Substitutions in a nanobody against a DUF1697 protein

The target is a DUF1697 domain-containing protein from Hyphomicrobiales.

Target sequence: MATKPSTYVILLRAIGPVTHRLMSMAAWREASAVAGFEAPETLVNTGNMIAGFDGSAIRASLVMADLLQGFGLGENVVPIVRKPSVLQRLIKADPIGEAAINRSNQTGVYFFAASKPDFSWLAAYDGPEAVHVVQDHLVIDFRGDVAQSGRLIRLIDKQCGVNTARNWNSVRRIAERCGMRDNSMRSASRSTGGP

Starting nanobody, numbered sequentially along the chain: QVQLVESGGGLVQAGGSLRLSCAASGYTFLINDVGWFRQAPGKEREGVAAMDVNLGITLYADSVKGRFTISRDKGKNTVYLQMDSLKPEDTATYYCAAFLDLPFGIFTTHWGQGTQVTVSS

Co-folded model of the target and the binder:
């Protein structure tokens, strides 16, 4: 009786031009497969991966962090791992509405490495952005050019720790792709496992 | 926002040295990579040196390896390009660039105004 690996979304922070020269997306997929990630797939031009893994999200994160060090990417390129159901719940909650689709570069989700980020500082925050807490994540409408929101970005970094963010359209695309993979994996599992 | 101000350009004899500086101000914590680019008249802008500010990893164009060194001063938010053994073909306008890692996967490049380096025979 074969155990079915869990699907994980893996988000990298701090991938820029120099680090991209050290690790291409193709090299990342290949190393991930060698390390035990099943059918690793990268999406969009940022560090987003969907892969199967036989183990917990915490174990997946540790294995991923170790393989990233093999590329010479130090502790600053930190993997943040989520189950697809987390992204699906964020999309369903949808605190910023359909306008976020039309302003995707101004709206999106912050993901945190900490399991329980401290959001208490939001009570005193009076900036122009619309910030929503959804299940240990921040969903933000910057309501303008993100480059002008340095105060909020700094507070998130300082108060909540290691994080990475994706625009709303990217979160939707990743969640959709996870659903398509789950259907394919269920079909393949039924075929190989039989009745 | 981030502002970049270059300095240190000038006229120098072949075989000489110059040190360019790039002072950053504003939301400098957003800077993920810094780099130096150059553009000679009638040519495309080309990368010369780059650094990931968090990892300290540096990259150089083949034409400048061993002669140019990128470095930074964490306390002053300043990036330097030490240029040694200068050649006439190094003559160009040199630009400092910062690659900002904005939220939501938005990466933007912010440029300084440039500083002229002229290397005479």
């Amino acid at each position: 009786m074969a155990t079915k690996p869990s699907t994980y979304v893996i988000l990298l922070r701090a991938i820029g031009p120099v680090t991209h020269r050290l690790m291409s997306m193709a090299a990342w997929r290949e190393a991930s497969a060698v390390a035990g990630f099943e059918a690793p797939e990268t999406l969009v031009n940022t560090g987003n991966m969907i892969a199967g893994f036989d183990g917990s999200a915490i174990r997946a994160s540790l294995v991923m962090a170790d393989l990233l060090q093999g590329f010479g990417l130090g502790e600053n390129v930190v993997p943040i791992v989520r189950k697809p159901s987390v992204l699906q719940r964020l999309i369903k909650a949808d605190p910023i509405g359909e306008a976020a689709i039309n302003r995707s570069n101004q709206t999106g989700v912050y993901f945190f490495a900490a399991s329980k980020p401290d959001f208490s500082w939001l009570a005193a925050y009076d900036g122009p952005e619309a910030v929503h807490v959804v299940q240990d994540h921040l969903v933000i409408d910057f309501r303008g050019d993100v480059a002008q929101s340095g105060r909020l970005i700094r507070l998130i970094d300082k108060q909540c720790g290691v994080n990475t963010a994706r625009n709303w359209n990217s979160v939707r695309r990743i969640a959709e792709r996870c659903g398509m993979r789950d259907n394919s994996m269920r079909s393949a599992s039924r075929s190989t496992g039989g009745p | 926002q981030v502002q970049l101000v270059e300095s240190g350009g000038g006229l120098v004899q072949a075989g000489g040295s110059l040190r360019l500086s790039c002072a950053a101000s504003g939301y400098t914590f957003l800077i993920n990579d810094v780099g130096w680019f150059r553009q000679a008249p009638g040519k495309e802008r080309e990368g010369v040196a780059a650094m990931d500010v968090n990892l300290g990893i540096t990259l150089y164009a083949d034409s400048v390896k061993g002669r140019f060194t990128i470095s930074r001063d964490k306390g002053k938010n300043t990036v330097y390009l030490q240029m040694d053994s200068l050649k006439p073909e190094d003559t160009a306008t040199y630009y400092c660039a910062a690659f900002l890692d904005l939220p939501f996967g938005i990466f933007t490049t912010h440029w300084g105004q440039g500083t002229q380096v002229t290397v005479s025979s």

All structures and changes in binding described here are computed predictions, not laboratory measurements.

Round 1 makes two substitutions, L59F/T108Y, and in a word the prediction is: better. In the binder's CDR2, F59 lies against target V18 and R21 as the leucine did, but offers them a broad, flat ring. In CDR3, T108 had no consistent partner, whereas Y108 reaches target D145 and A147 and forms a hydrogen bond with D145. Nearby, binder P103 gains target A165, while P103 and F104 both leave target F142. The backbone of binder N54 also loses its hydrogen bond to target N76. Either new ring could account for the gain, and since they arrive together neither can take the credit. The double variant becomes the working design.

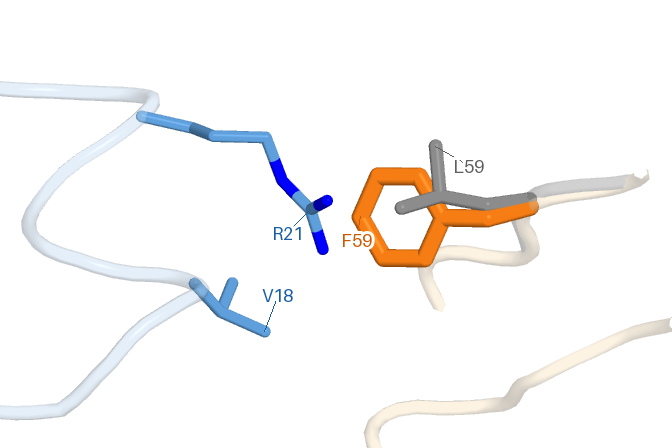
L59F beside target V18 and R21, with the old binder laid onto the new pose, the old side chain in gray, the new one in orange and target residues in blue. Only one of the repeated predictions is pictured each time, with dashes for its possible hydrogen bonds; the description keeps to bonds found in a majority of the models.

Round 2 tries P103W, and my guess from the prediction is that it weakens binding greatly. In the working design this CDR3 proline nestles among target Y110, V146, I153 and A165, with a hydrogen bond between its backbone and that of A165. The tryptophan variant cannot be placed reliably on the target. Proline is compact and restricts the backbone, so a large indole may crowd the site, change the shape of the loop, or both. The working design is unchanged.

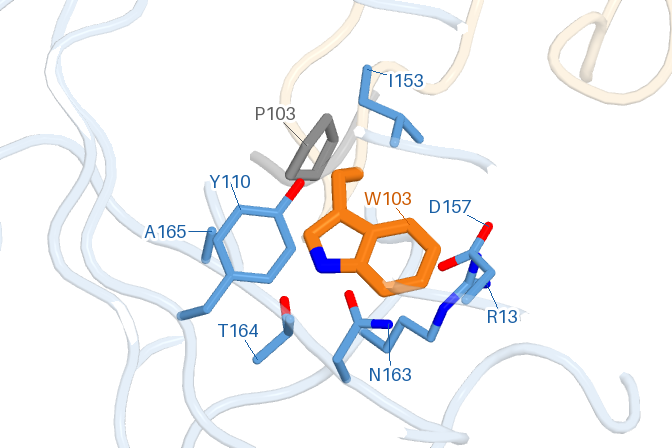
P103W laid onto the earlier design's pose, among target residues including Y110, I153, D157 and A165.

Round 3 brings L55I, which on a quick pass seems to help predicted binding. The CDR2 leucine only grazed target G72, L73 and G74, while the isoleucine settles against L73. Farther away, binder F99 gains contact with target I15, and binder I106 with target I15 and G16. Isoleucine is the same size as leucine but branches closer to the backbone, so the benefit plausibly comes from a shape better matched to this nonpolar stretch of target loop. I55 is carried forward.

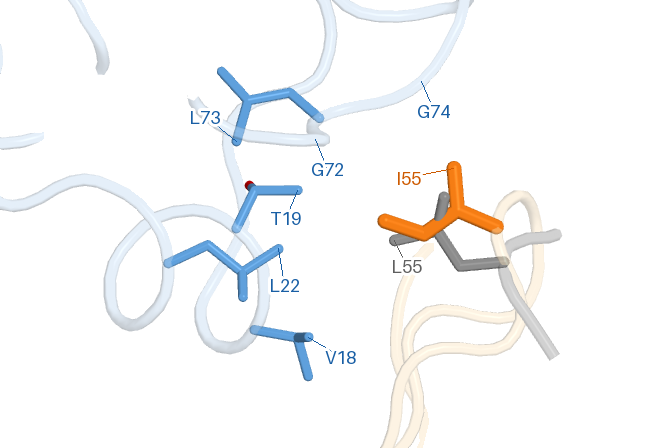
L55I with target G72, L73 and G74, along with V18, T19 and L22.

Round 4 tests P103L, and if I had to sum up the prediction, it would be: far worse. At this stage binder P103 rests on target A165 and R166, and its backbone makes a hydrogen bond to target N167. With leucine there, no dependable arrangement of the complex emerges, so there are no new contacts to inspect. One reading is that this CDR3, with its present sequence, cannot accommodate the longer side chain and freer backbone. The substitution is set aside.

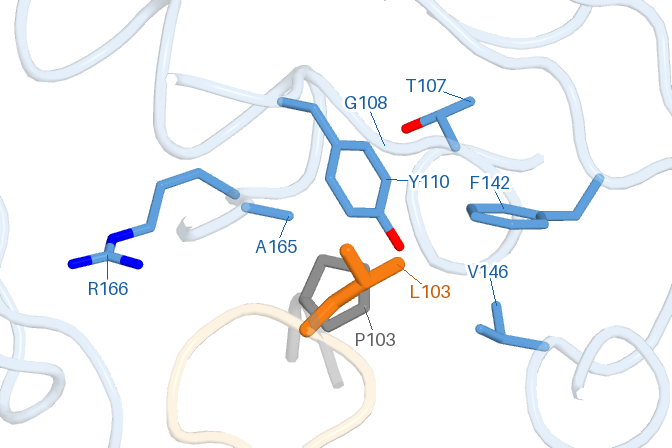
P103L among target residues including Y110, F142, V146, A165 and R166.

Round 5 makes D33N, which I would expect from the modelling to weaken binding sharply. Binder D33, in CDR1, sits against target G16, P17 and V18 and is hydrogen-bonded to the backbone of V18. These residues lie at the start of a helix, where exposed backbone NH groups often welcome a negatively charged acceptor. Asparagine has nearly the same shape, but it is neutral and trades one accepting oxygen for a donor group. The variant has no trustworthy pose, which suggests that the carboxylate itself matters. D33 stays.

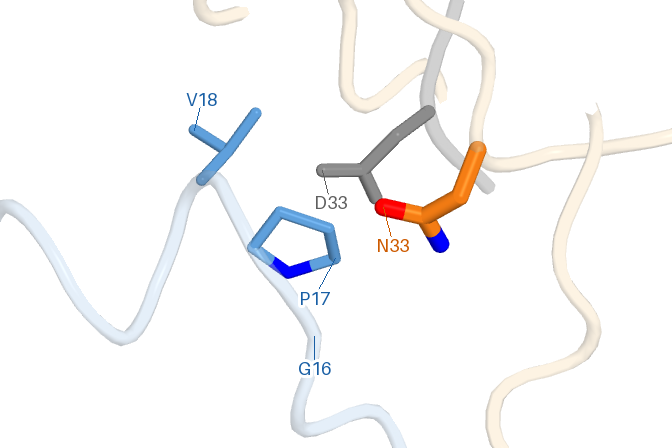
D33N next to target G16, P17 and V18.

Round 6 tries D33G, and a quick look says it hurts predicted binding badly. Glycine removes the side chain that touched target G16, P17 and V18, along with its hydrogen bond to the V18 backbone, and the binder's placement is again uncertain. Added flexibility could contribute, but loss of the carboxylate is the simpler inference because it covers asparagine too. The working design keeps its aspartate.

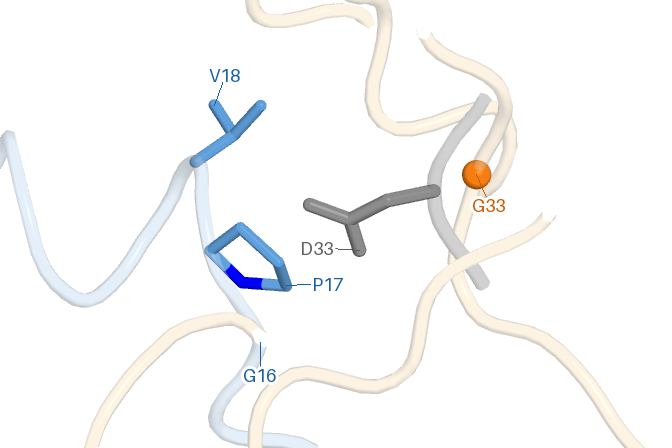
D33G laid onto the earlier design's pose, with target G16, P17 and V18.

Round 7 introduces F104Q, and my one-word summary of the computed result is: better. In the starting complex, this CDR3 phenylalanine lay against a broad patch that included target Y110, F142 and A165 to N167. In the working design it touches only target V146, a reminder that contacts shift as other positions change. Glutamine gives up that contact and forms a hydrogen bond to the backbone of target N105. A polar group with a partner may be worth more here than a large hydrophobic ring with little to cover. Q104 joins the working design.

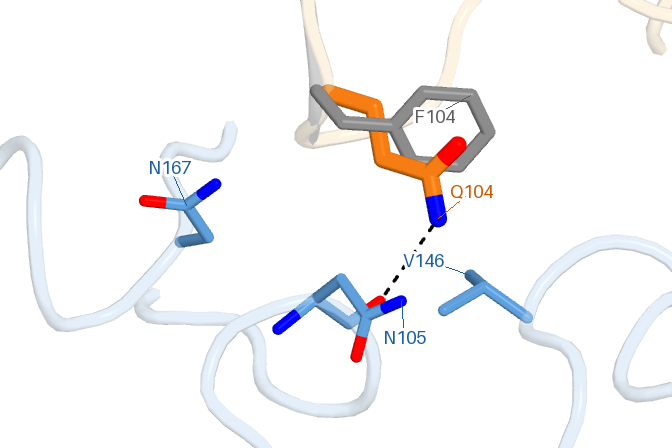
F104Q with target N105, V146 and N167.

Round 8 returns to P103L, and my reading of the prediction is that it now strengthens binding. The proline contacted target G108, V146, A165, R166 and N167, and the leucine retains V146, A165 and R166. Binder Q104 picks up target R166, while binder D33 stops packing against target V18 and binder I106 leaves target I15 and N45. These contacts do not readily explain the gain. The comparison with round 4 is more instructive, because the two backgrounds differ only by F104Q. The same leucine is strongly disfavored beside phenylalanine and favored beside glutamine, perhaps because the neighbor changes how the loop sits. L103 is carried forward.

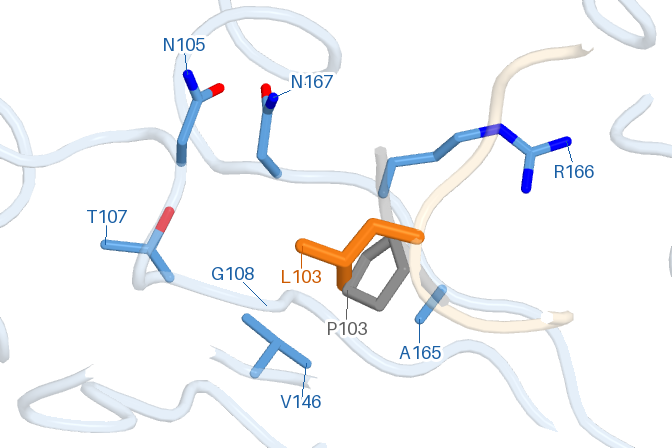
P103L among target residues including G108, V146, A165, R166 and N167.

Round 9 makes G105R, which at a glance seems to hurt modelled binding. This CDR3 glycine only brushed target I15, G16 and T46, and the arginine does little more than brush target V146. Binder I106 loses target G16, although binder D33 regains its packing on target V18 and binder D101 adds a hydrogen bond to the backbone of target A14. The long, charged side chain finds no firm partner, and it may cost the loop a backbone conformation that glycine adopts easily. G105 is retained.

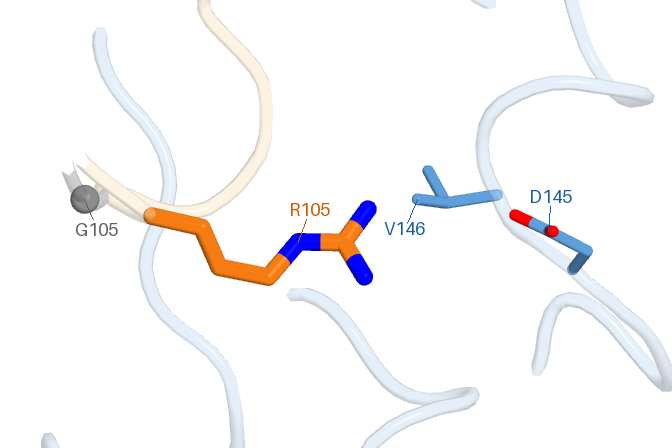
G105R near target D145 and V146.

Round 10 tests F99I, and put briefly, the predicted result is much worse. The ring of binder F99, in CDR3, spans target I15, G16 and P17, whereas isoleucine reaches only P17. Losses extend along the loop, as binder L103 leaves target V146 and binder I106 leaves target G16 and T46. A flat aromatic face suits the exposed backbone of a glycine and the ring of a proline, and here it probably also helps hold the rest of CDR3 in position. The phenylalanine stays.

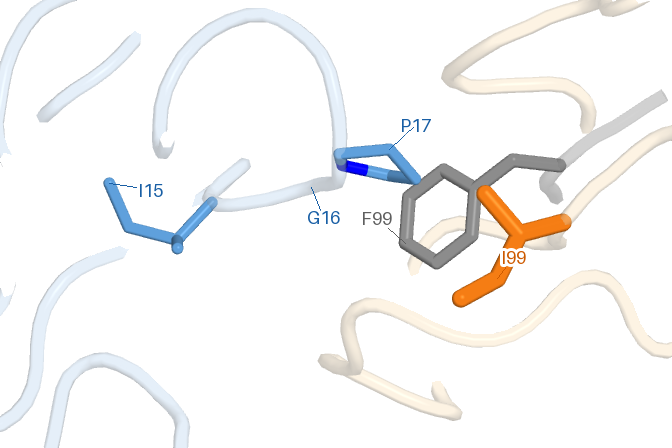
F99I against target I15, G16 and P17.

Round 11 combines N32F/D101W, and my guess, going by the computation, is that the pair weakens binding severely. Binder N32 in CDR1 was just within reach of target A14, and binder D101 in CDR3 rested against that same alanine. With both replaced, the complex has no convincing predicted arrangement. Two bulky rings may be too much for the space around target A14, though the effect of each cannot be separated. Neither is kept.

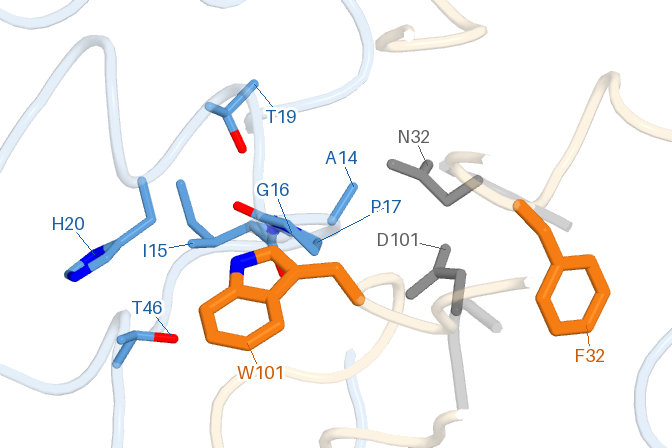
N32F/D101W laid onto the earlier design's pose, with target residues including A14, I15, G16, H20 and T46.

Round 12 brings Y27R, and on a quick pass it seems to do predicted binding a great deal of harm. The CDR1 tyrosine lies over target Q148 and G150, on a helix where the glycine leaves room for a ring to come close. Arginine makes only a glancing contact with Q148. Binder L30 also loses target I153, and a new hydrogen bond from binder Q1 to target Q148 does not make up the difference. This surface appears to prefer a rigid, flat side chain to a flexible, charged one. Y27 remains.

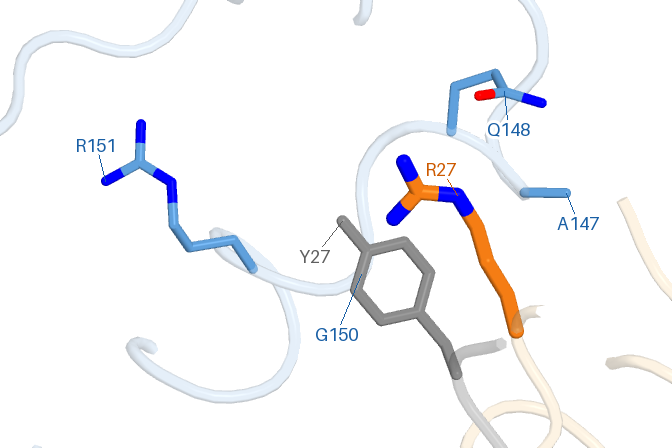
Y27R beside target A147, Q148, G150 and R151.

Round 13 tries D52S, and the modelled outcome can be summed up as far worse. Both aspartate and serine at this CDR2 position touch target V18, so the direct contact does not explain the drop. Elsewhere, binder Y27, D33 and I57 lose their packing on target Q148, P17 and V18, respectively. In exchange, binder D33 packs against target V18, binder Q1 bonds to target Q148, and binder Q104 bonds to the backbone of target I15. The aspartate may help set how the loops meet the target, but that is a tentative inference. D52 is kept.

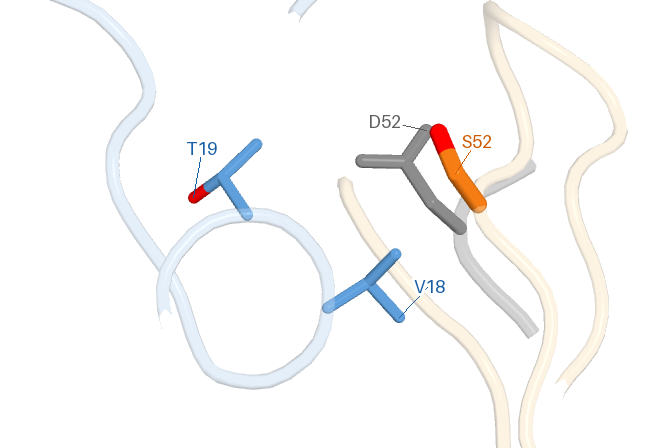
D52S with target V18 and T19.

Round 14 makes D33Y, and I take the prediction to mean much weaker binding. In the working design, binder D33 lies against target G16 and P17 and still holds its hydrogen bond to the V18 backbone. The tyrosine variant yields no reliable pose. Its bulk may add to the trouble, but a similar-sized residue, a tiny one and a large one have now all fared badly here, and what they share is the missing carboxylate. The aspartate stays.

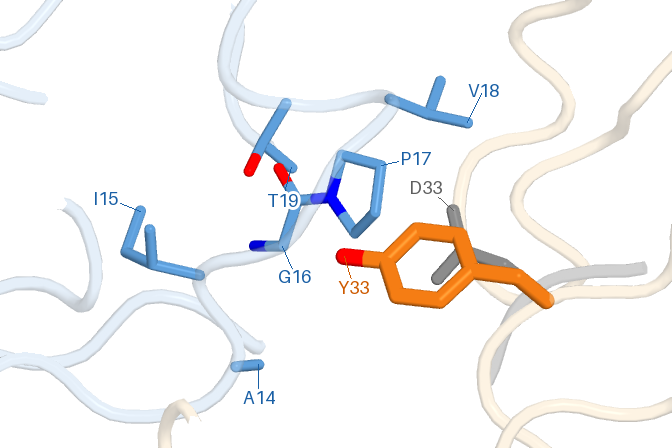
D33Y alongside the target stretch from A14 to T19.

Round 15 pairs I57V/L102W, and the short version is that predicted binding suffers heavily. In CDR2, V57 keeps the isoleucine's contacts with target V18 and L22. In CDR3, L102 touched target V146 and A147, while W102 holds only V146. Binder L30 gains target A147, binder D33 packs on target V18 again, and binder I106 trades target T46 for N45. The tryptophan may fit poorly, or the shorter valine may fill its site less well, and this round cannot tell the two apart. Both substitutions are dropped.

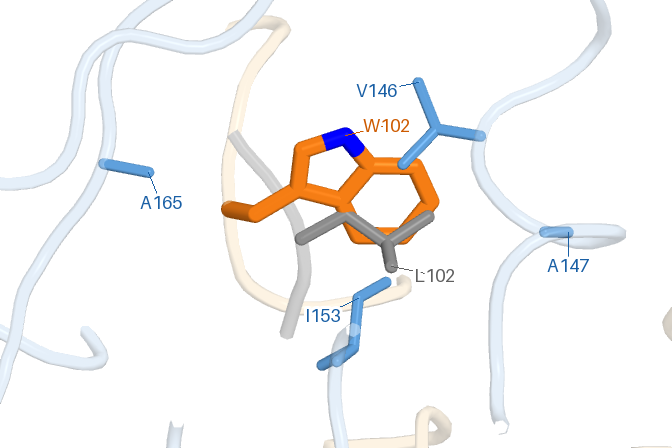
L102W with target V146, A147, I153 and A165.

The best design overall is the one from round 8, carrying L55I/L59F/P103L/F104Q/T108Y. It is predicted to bind far better than the starting nanobody, and its interface is modelled with confidence.

Final sequence: QVQLVESGGGLVQAGGSLRLSCAASGYTFLINDVGWFRQAPGKEREGVAAMDVNIGITFYADSVKGRFTISRDKGKNTVYLQMDSLKPEDTATYYCAAFLDLLQGIFYTHWGQGTQVTVSS

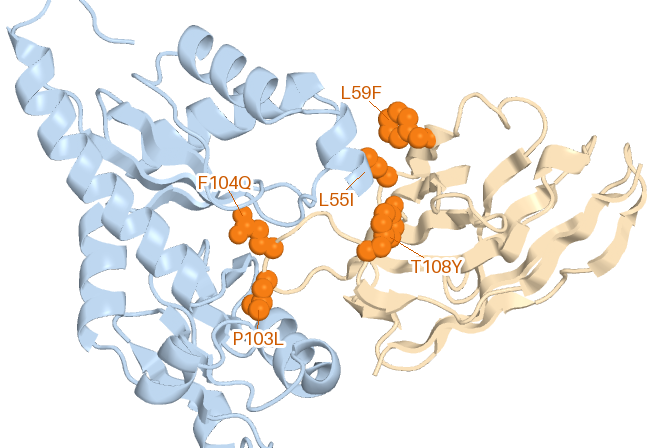
The whole final complex, with the target in pale blue, the binder in pale orange and the side chains that differ from the start as orange spheres.

The predictions favor a binder that fits closely around the target segment from I15 to L22. The clearest preference is for aspartate at binder position 33, accepting a hydrogen bond from the backbone of target V18. An aromatic ring at binder position 99 covers target I15 to P17, and aspartate is preferred to serine at position 52, for less obvious reasons. Hydrophobic CDR2 side chains complete this side, with I55 on target L73, and I57 and F59 on target V18 and L22. Binder F59 and Y108 are supported only as a pair, and in the final complex Y108 lies on target P17, no longer on D145.

On the other side of the site, the predictions favor a flat ring at binder position 27, over target Q148 and G150, with binder F29 and L30 reaching target R154 and I153. Leucines at binder positions 102 and 103 gather around target V146, but L103 is favored with glutamine at 104 and not with phenylalanine. That glutamine supplies polar contacts, ending up hydrogen-bonded to target N48 and the backbone of target T46.

The predictions argue against replacing either binder D33 or D52, giving up the rings at 27 and 99, and putting arginine in place of G105. They also counsel caution with extra bulk in the middle of CDR3, since every variant with tryptophan at 101, 102 or 103 fares far worse, although only at 103 is it tested alone.